Designing a nanobody against Escherichia coli IbaG

Target, the acid stress protein IbaG: MENNEIQSVLMNALSLQEVHVSGDGSHFQVIAVGELFDGMSRVKKQQTVYGPLMEYIADNRIHAVSIKAYTPAEWARDRKLNGF

Starting nanobody: ELQLVESGGGLVQAGGSLTVSCAASGFTVSSFIMGWSRQAPGKERELVAGILIFGSTKYADTVKGRFTISRDNAKNTLYLQMNSLKPEDTAMYYCARWVMRDGVVRSADIYWGQGTQVTVSG

Here is the predicted structure of the unmutated complex.
Amino acid sequence: MENNEIQSVLMNALSLQEVHVSGDGSHFQVIAVGELFDGMSRVKKQQTVYGPLMEYIADNRIHAVSIKAYTPAEWARDRKLNGF
Amino acid sequence: ELQLVESGGGLVQAGGSLTVSCAASGFTVSSFIMGWSRQAPGKERELVAGILIFGSTKYADTVKGRFTISRDNAKNTLYLQMNSLKPEDTAMYYCARWVMRDGVVRSADIYWGQGTQVTVSG
Repeated sequence: MENNEIQSVLMNALSLQEVHVSGDGSHFQVIAVGELFDGMSRVKKQQTVYGPLMEYIADNRIHAVSIKAYTPAEWARDRKLNGF
Repeated sequence: ELQLVESGGGLVQAGGSLTVSCAASGFTVSSFIMGWSRQAPGKERELVAGILIFGSTKYADTVKGRFTISRDNAKNTLYLQMNSLKPEDTAMYYCARWVMRDGVVRSADIYWGQGTQVTVSG
């Protein structure tokens, strides 16, 4: 599965400001930035991003995915630590 | 010991309804992402429905509006209510538990049940 395909899936399914995907075609890292995460716990933010990806994990197109999820305010503080 | 036992499958006429169940032991269903997948003969297994830890649900487009996933935390049981069944819904239906650790989900860590057969005639 391609990085831009994962980005498109997430942008189409969720109201996100930014999605950054890196990976090798089977193991991926996702950074999702969205105002919808405001007031959510870290686990709830991660769950919200996993929902749209479940079908690809279930059929093994994604072998592993790690998720970092931020509000835009959180991302403004942390983006440099993630190489942005 | 970790166990997922599906039941309730059977033969049903097109347009009919059926509920399949998944009794879990060795863990609490509300603590994990849970799901139903199905596999028809000669086809790949596909996700049908998922329920997230906080109760949000997801459905494949092919079943949306017809199928409902739910859980009963007191009975530690996952359900799939299937309405308006079609011959193309014929498949083995599998319950699954998903593990998320520190923001990571791995497909190799999905625990699958043995499945229950649903056959839609008509």

The site has two parts. A helical face of the target presents Gln47, Tyr50, Met54, Ile57 and Ala58, and beside it a stretch from His63 to Ile67, mostly strand, offers backbone hydrogen bonds. The binder's three CDR loops and framework Leu47 meet the helical face, while CDR3 also pairs with the strand.

Residues are numbered sequentially along each chain, without an antibody numbering scheme. Each variant is made from, and compared with, the best design so far, called the working design. All structures and outcomes are computed, and none has been checked by experiment.

1. G50L, R106E and I110N probably leave the binder holding the target far less tightly, according to the prediction. Binder Gly50 in CDR2 only grazes target Met54, and Arg106 and Ile110 in CDR3 are similarly peripheral. The variant has no reliably modelled position on the target, so its contacts cannot tell us which edit is responsible. The starting sequence remains the working design.

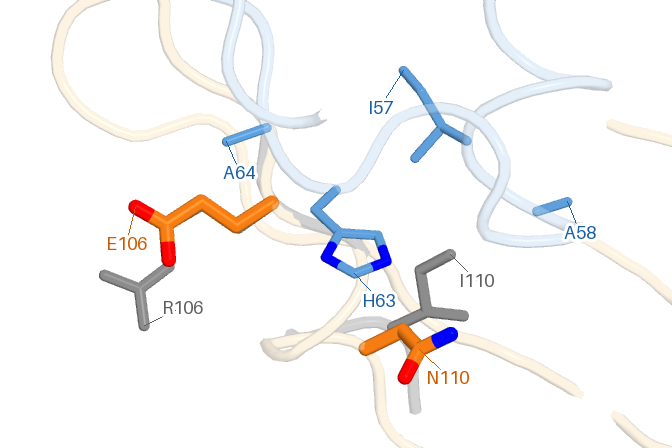
R106E and I110N near target Ile57, Ala58, His63 and Ala64, with old side chains gray, new ones orange and target residues blue. Each close-up shows one of several predicted models, with close polar atoms joined by dashes; the text goes by what most predictions agree on, which may be fewer bonds.

2. Following K58Y, the target is expected to be bound about as well as by the working design. The binder's CDR2 lysine hardly reaches target Gly51 and Pro52, whereas the tyrosine rests against both. Extra contact here evidently brings little, and the edit is not kept.

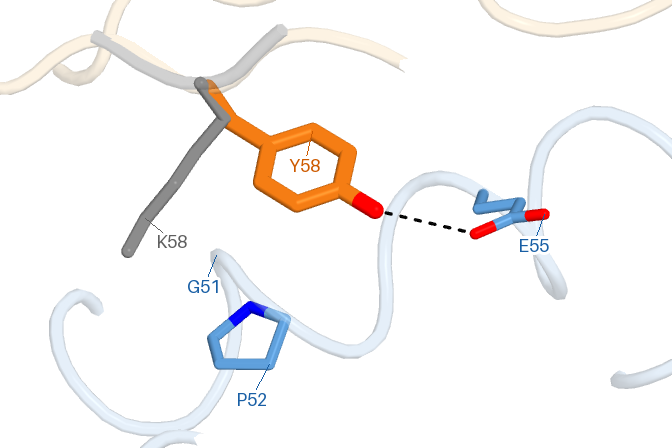
K58Y beside target Gly51, Pro52 and Glu55.

3. Modelling I33W against the target places it below the working design. In CDR1, isoleucine lies against target Gln47 and Met54, and tryptophan adds Tyr50. Other contacts form too, but binder Ile53 loses its backbone hydrogen bond to target Gln47, and binder Phe54 and Trp98 leave target Val43 and Ile57, respectively. The bulky ring may displace its neighbours, and Ile33 stays.

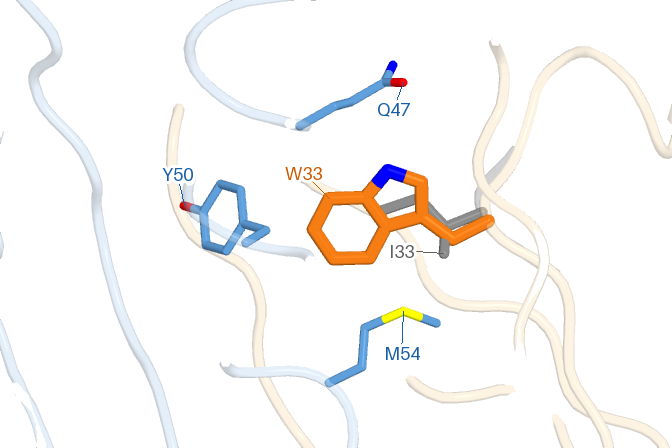
I33W with target Gln47, Tyr50 and Met54.

4. Here is the takeaway for W98M: predicted binding improves slightly. The CDR3 tryptophan covers target Met54, Ile57 and Ala58, while methionine settles against Tyr50 and Met54. Binder Leu52 also reaches target Met54, and binder Ser107 packs against target Asn60. A flexible side chain may let the surrounding residues fit a little better. W98M enters the working design.

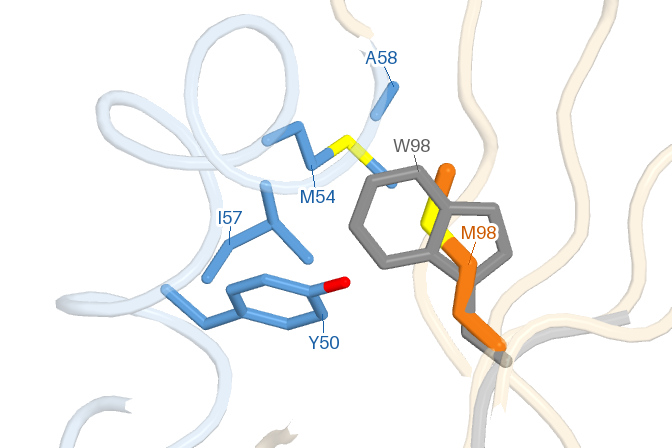
W98M with target Tyr50, Met54, Ile57 and Ala58.

5. According to the prediction, K58Y, D102G and I110S make the binder far worse at holding the target. Binder Tyr58 again meets target Gly51 and Pro52, but Gly102 gives up the salt bridge to target Arg42, and Ser110 loses the contact with target Ile57. Both contacts just gained by binder Leu52 and Ser107 disappear. K58Y alone is neutral in the starting design, so suspicion falls on the CDR3 edits or the combination. None is kept.

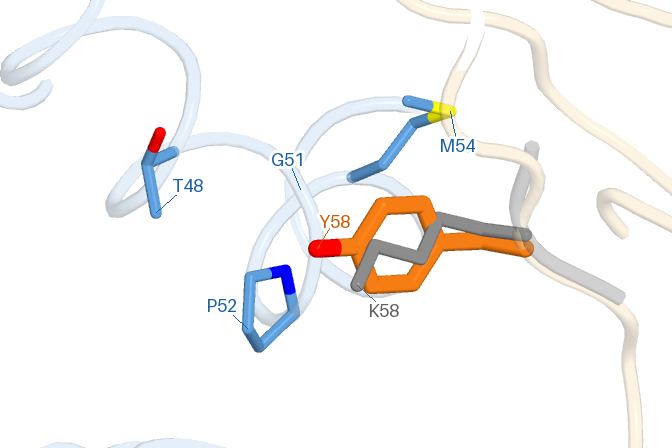
K58Y among target Thr48, Gly51, Pro52 and Met54.

6. I53T and I110A probably leave the binder gripping more tightly, as modelled. In CDR2, Thr53 keeps isoleucine's packing against target Gln47 and hydrogen-bonds to it through both backbone and side chain. Binder Ala110 loses touch with target Ile57, while the backbone of binder Gly103 gains a hydrogen bond to target Gln46. A small hydroxyl-bearing side chain suits a glutamine amide, a plausible source of the gain, although the edits are not tested separately. Both are carried forward.

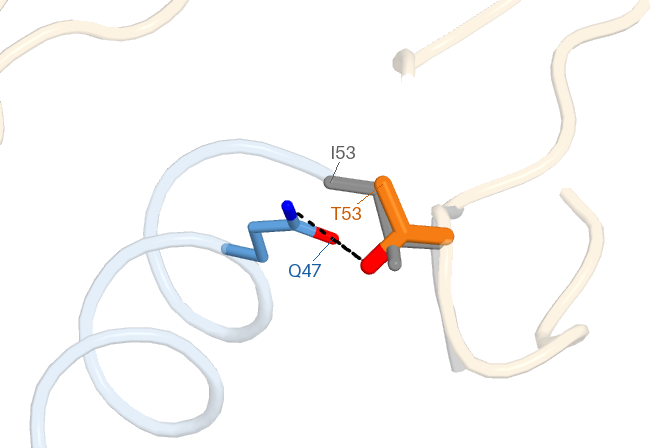
I53T beside target Gln47.

7. Following L52Q, G103L and R106I, the target is predicted to be bound far worse than by the working design. Beforehand, binder Leu52 lies against target Gln47, Gly103 makes backbone hydrogen bonds to target Gln46 and Ile67, and Arg106 contributes little contact. Afterwards there is no dependable complex to inspect. Leucine may disfavor a backbone shape that glycine allows, but that is conjecture. All three edits are dropped.

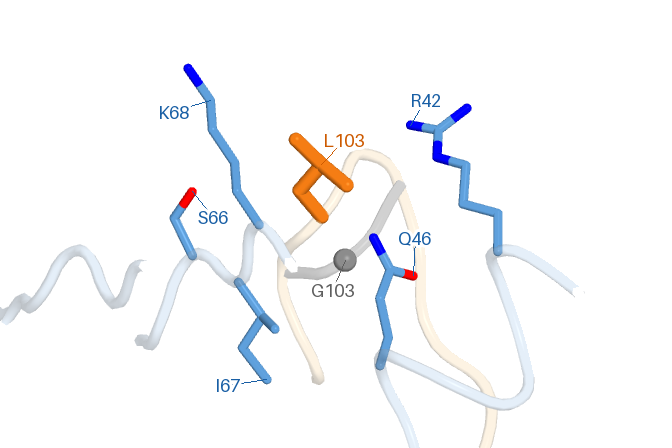
G103L with target Arg42, Gln46, Ser66, Ile67 and Lys68.

8. Modelling places K58N, R106Q and S107H below the working design. Binder Ser107 hydrogen-bonds to target Asn60 and the His63 backbone. Histidine keeps the backbone pairing, but its side chain bonds instead to the backbone of target Ile57 and Ala58. Binder Asn58 trades a salt bridge with target Glu55 for contact with Gly51, and binder Gln106 meets target Ala64. Binder Asp102 and Val105 lose target Arg42 and Ile57, respectively, suggesting that CDR3 shifts. The working design is unchanged.

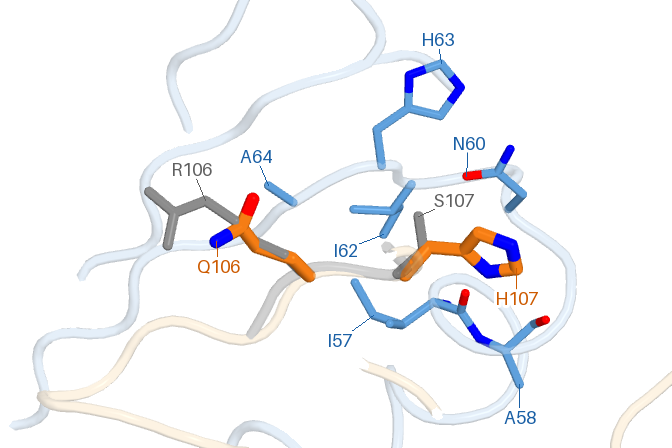
S107H and R106Q near target Ile57, Ala58, Asn60, His63 and Ala64.

9. The takeaway for L52G, T53I and M100L is that computed binding deteriorates sharply. All three original binder residues touch target Gln47, and Met100 in CDR3 also lies against target Gln46 and Tyr50. The variant cannot be placed with confidence, so we can only infer that disturbing so much around Gln47 is costly. It is discarded.

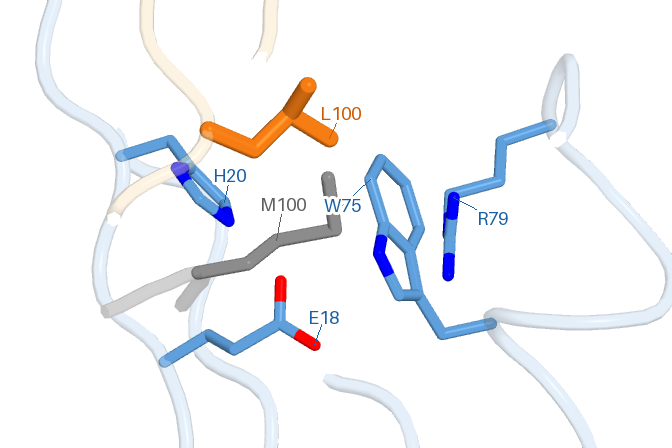
M100L, with the old binder laid onto the new pose, near target Glu18, His20, Trp75 and Arg79.

10. According to the prediction, I33L, M98W and D102G make the binder slightly better at holding the target. Binder Leu33 keeps target Gln47 and Tyr50 but releases Met54. The restored Trp98 covers target Met54 and Ala58, where methionine had come to touch only Ile57. Binder Gly102 again forfeits the salt bridge to target Arg42, so that bridge appears dispensable here. Binder Phe54 and Ser107 regain target Val43 and Ile57, respectively. The edits share the credit, and all are kept.

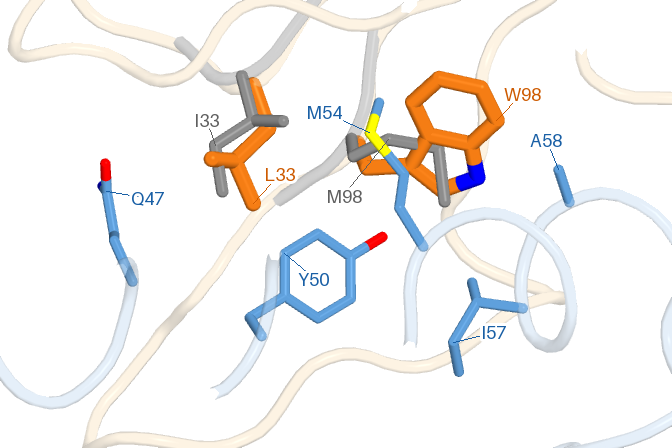
M98W and I33L with target Gln47, Tyr50, Met54, Ile57 and Ala58.

11. L52Q and V104T probably leave predicted binding about as tight as before. Each keeps its packing and adds a hydrogen bond: binder Gln52 to the backbone of target Gln47, and binder Thr104 to target Ser66. Meanwhile, binder Trp98 loses target Met54. Polar groups must shed water to make such bonds, which may cancel their benefit. Neither edit is retained.

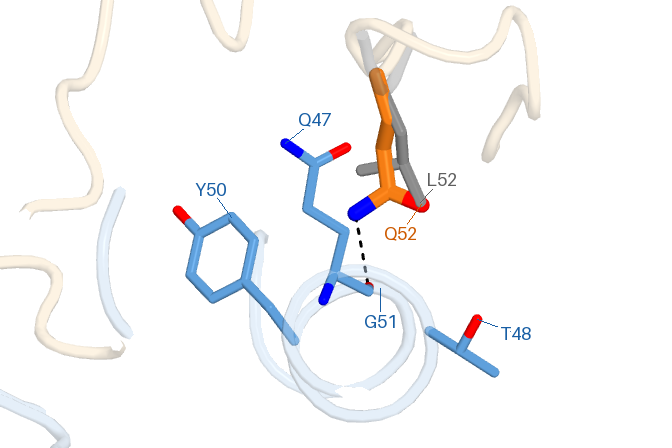
L52Q beside target Gln47, Thr48, Tyr50 and Gly51.

12. Following T53N, the target is expected to be bound less well than by the working design. Asparagine still hydrogen-bonds to target Gln47, but loses threonine's backbone bond and packing there. This single edit suggests that polarity is not enough and that threonine's compact, branched shape matters too. Thr53 stays.

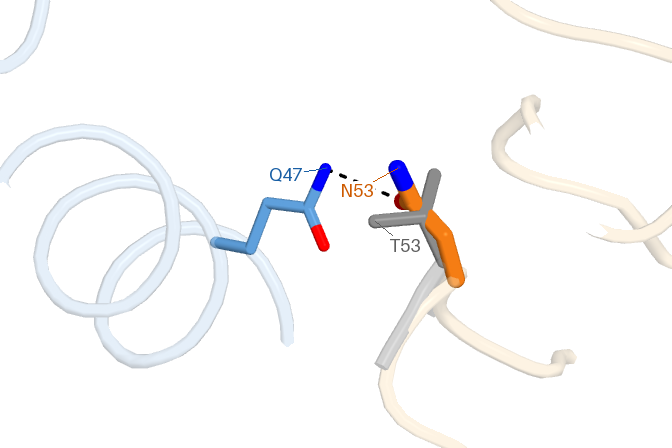
T53N beside target Gln47.

13. Modelling G50D, V105W and S107T puts the variant far below the working design. Binder Asp50 sets a charge against the nonpolar target Met54. Binder Trp105 gains contacts, including a hydrogen bond to target Gln46, but loses Ile57. Binder Thr107 gives up target Asn60 and bonds to the backbone of Ile57 and Ile62. The backbone pairing survives, yet framework Glu44 now approaches the like-charged target Asp59. Crowding and poorly placed charge may both contribute, and the edits are rejected.

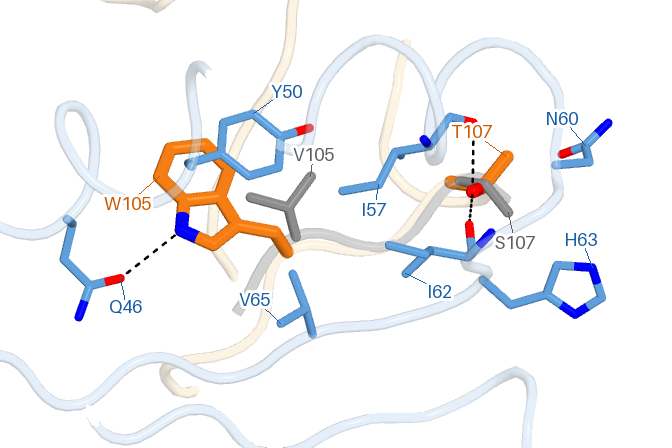
V105W and S107T among target Gln46, Tyr50, Ile57, Asn60, His63 and Val65.

14. For L33I, K58E and W98R, the takeaway is that predicted binding holds roughly steady. Binder Ile33 touches the same target residues as leucine, Glu58 settles against target Gly51 and Met54, and Arg98 contacts target Ile57 in place of Met54 and Ala58. Binder Phe54 loses target Val43 and Gln47. Gains and losses may offset each other, and the working design stands.

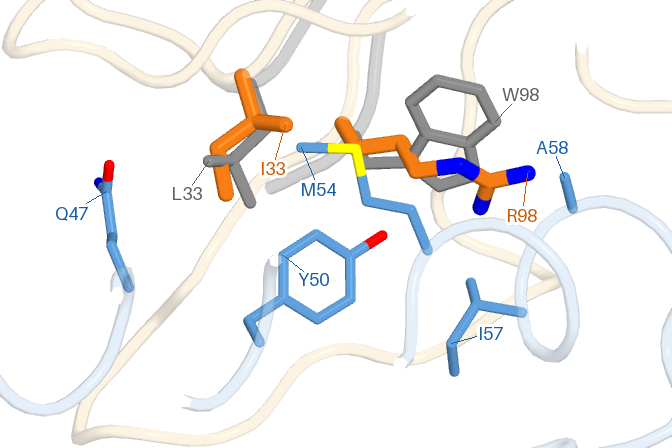
W98R and L33I with target Gln47, Tyr50, Met54, Ile57 and Ala58.

15. According to the prediction, F54L and K58N make the binder worse at holding the target. In CDR2, Phe54 spans target Val43, Lys44 and Gln47, whereas leucine reaches only Lys44. Binder Asn58 adds a hydrogen bond to the backbone of target Gly51. Losing the broad ring is a plausible cause, although K58N also appears in variant 8 and cannot be cleared. Neither edit is kept.

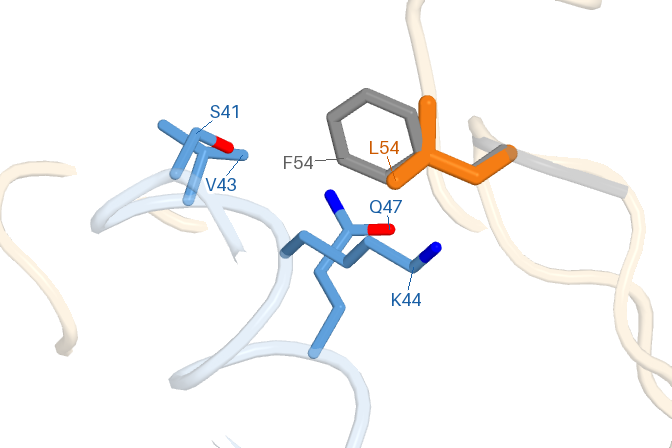
F54L near target Ser41, Val43, Lys44 and Gln47.

The best design overall is variant 10, which differs from the start by I33L, I53T, D102G and I110A. It is predicted to bind far better than the starting nanobody, and its interface is modelled with confidence.

Final nanobody: ELQLVESGGGLVQAGGSLTVSCAASGFTVSSFLMGWSRQAPGKERELVAGILTFGSTKYADTVKGRFTISRDNAKNTLYLQMNSLKPEDTAMYYCARWVMRGGVVRSADAYWGQGTQVTVSG

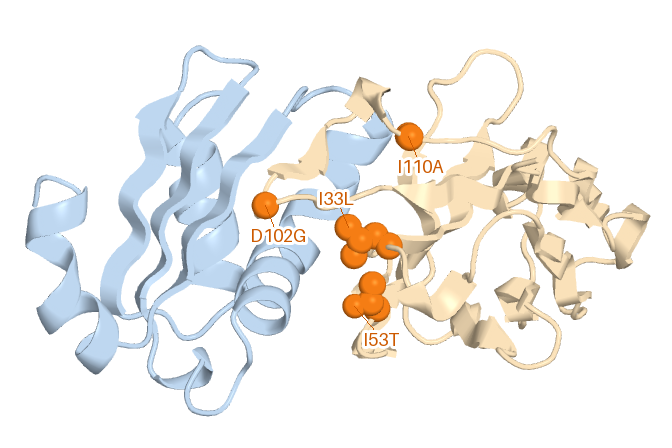
The final complex, with the target pale blue, the binder pale orange and the side chains that differ from the start as orange spheres.

What does IbaG want from a binder? On the helical face, the predictions favor enclosing target Gln47 with binder Thr53 for hydrogen bonding, a medium aliphatic side chain at 33, leucine or glutamine at 52, an aromatic ring at 54 and Met100. Binder Leu47 and Trp98 cover target Met54 and Ala58, though position 98 accepts other long side chains.

Along the strand, the predictions favor backbone pairing through compact binder residues: Gly103, Val105 and Ser107, the last also bonding to target Asn60. The salt bridge from binder position 102 is optional, and extra contact at 58 brings no clear gain. They disfavor tryptophan at 33 and asparagine at 53. On the weaker evidence of combined edits, they also argue against replacing binder Gly50, shrinking Phe54 or enlarging the residues that pair with the strand.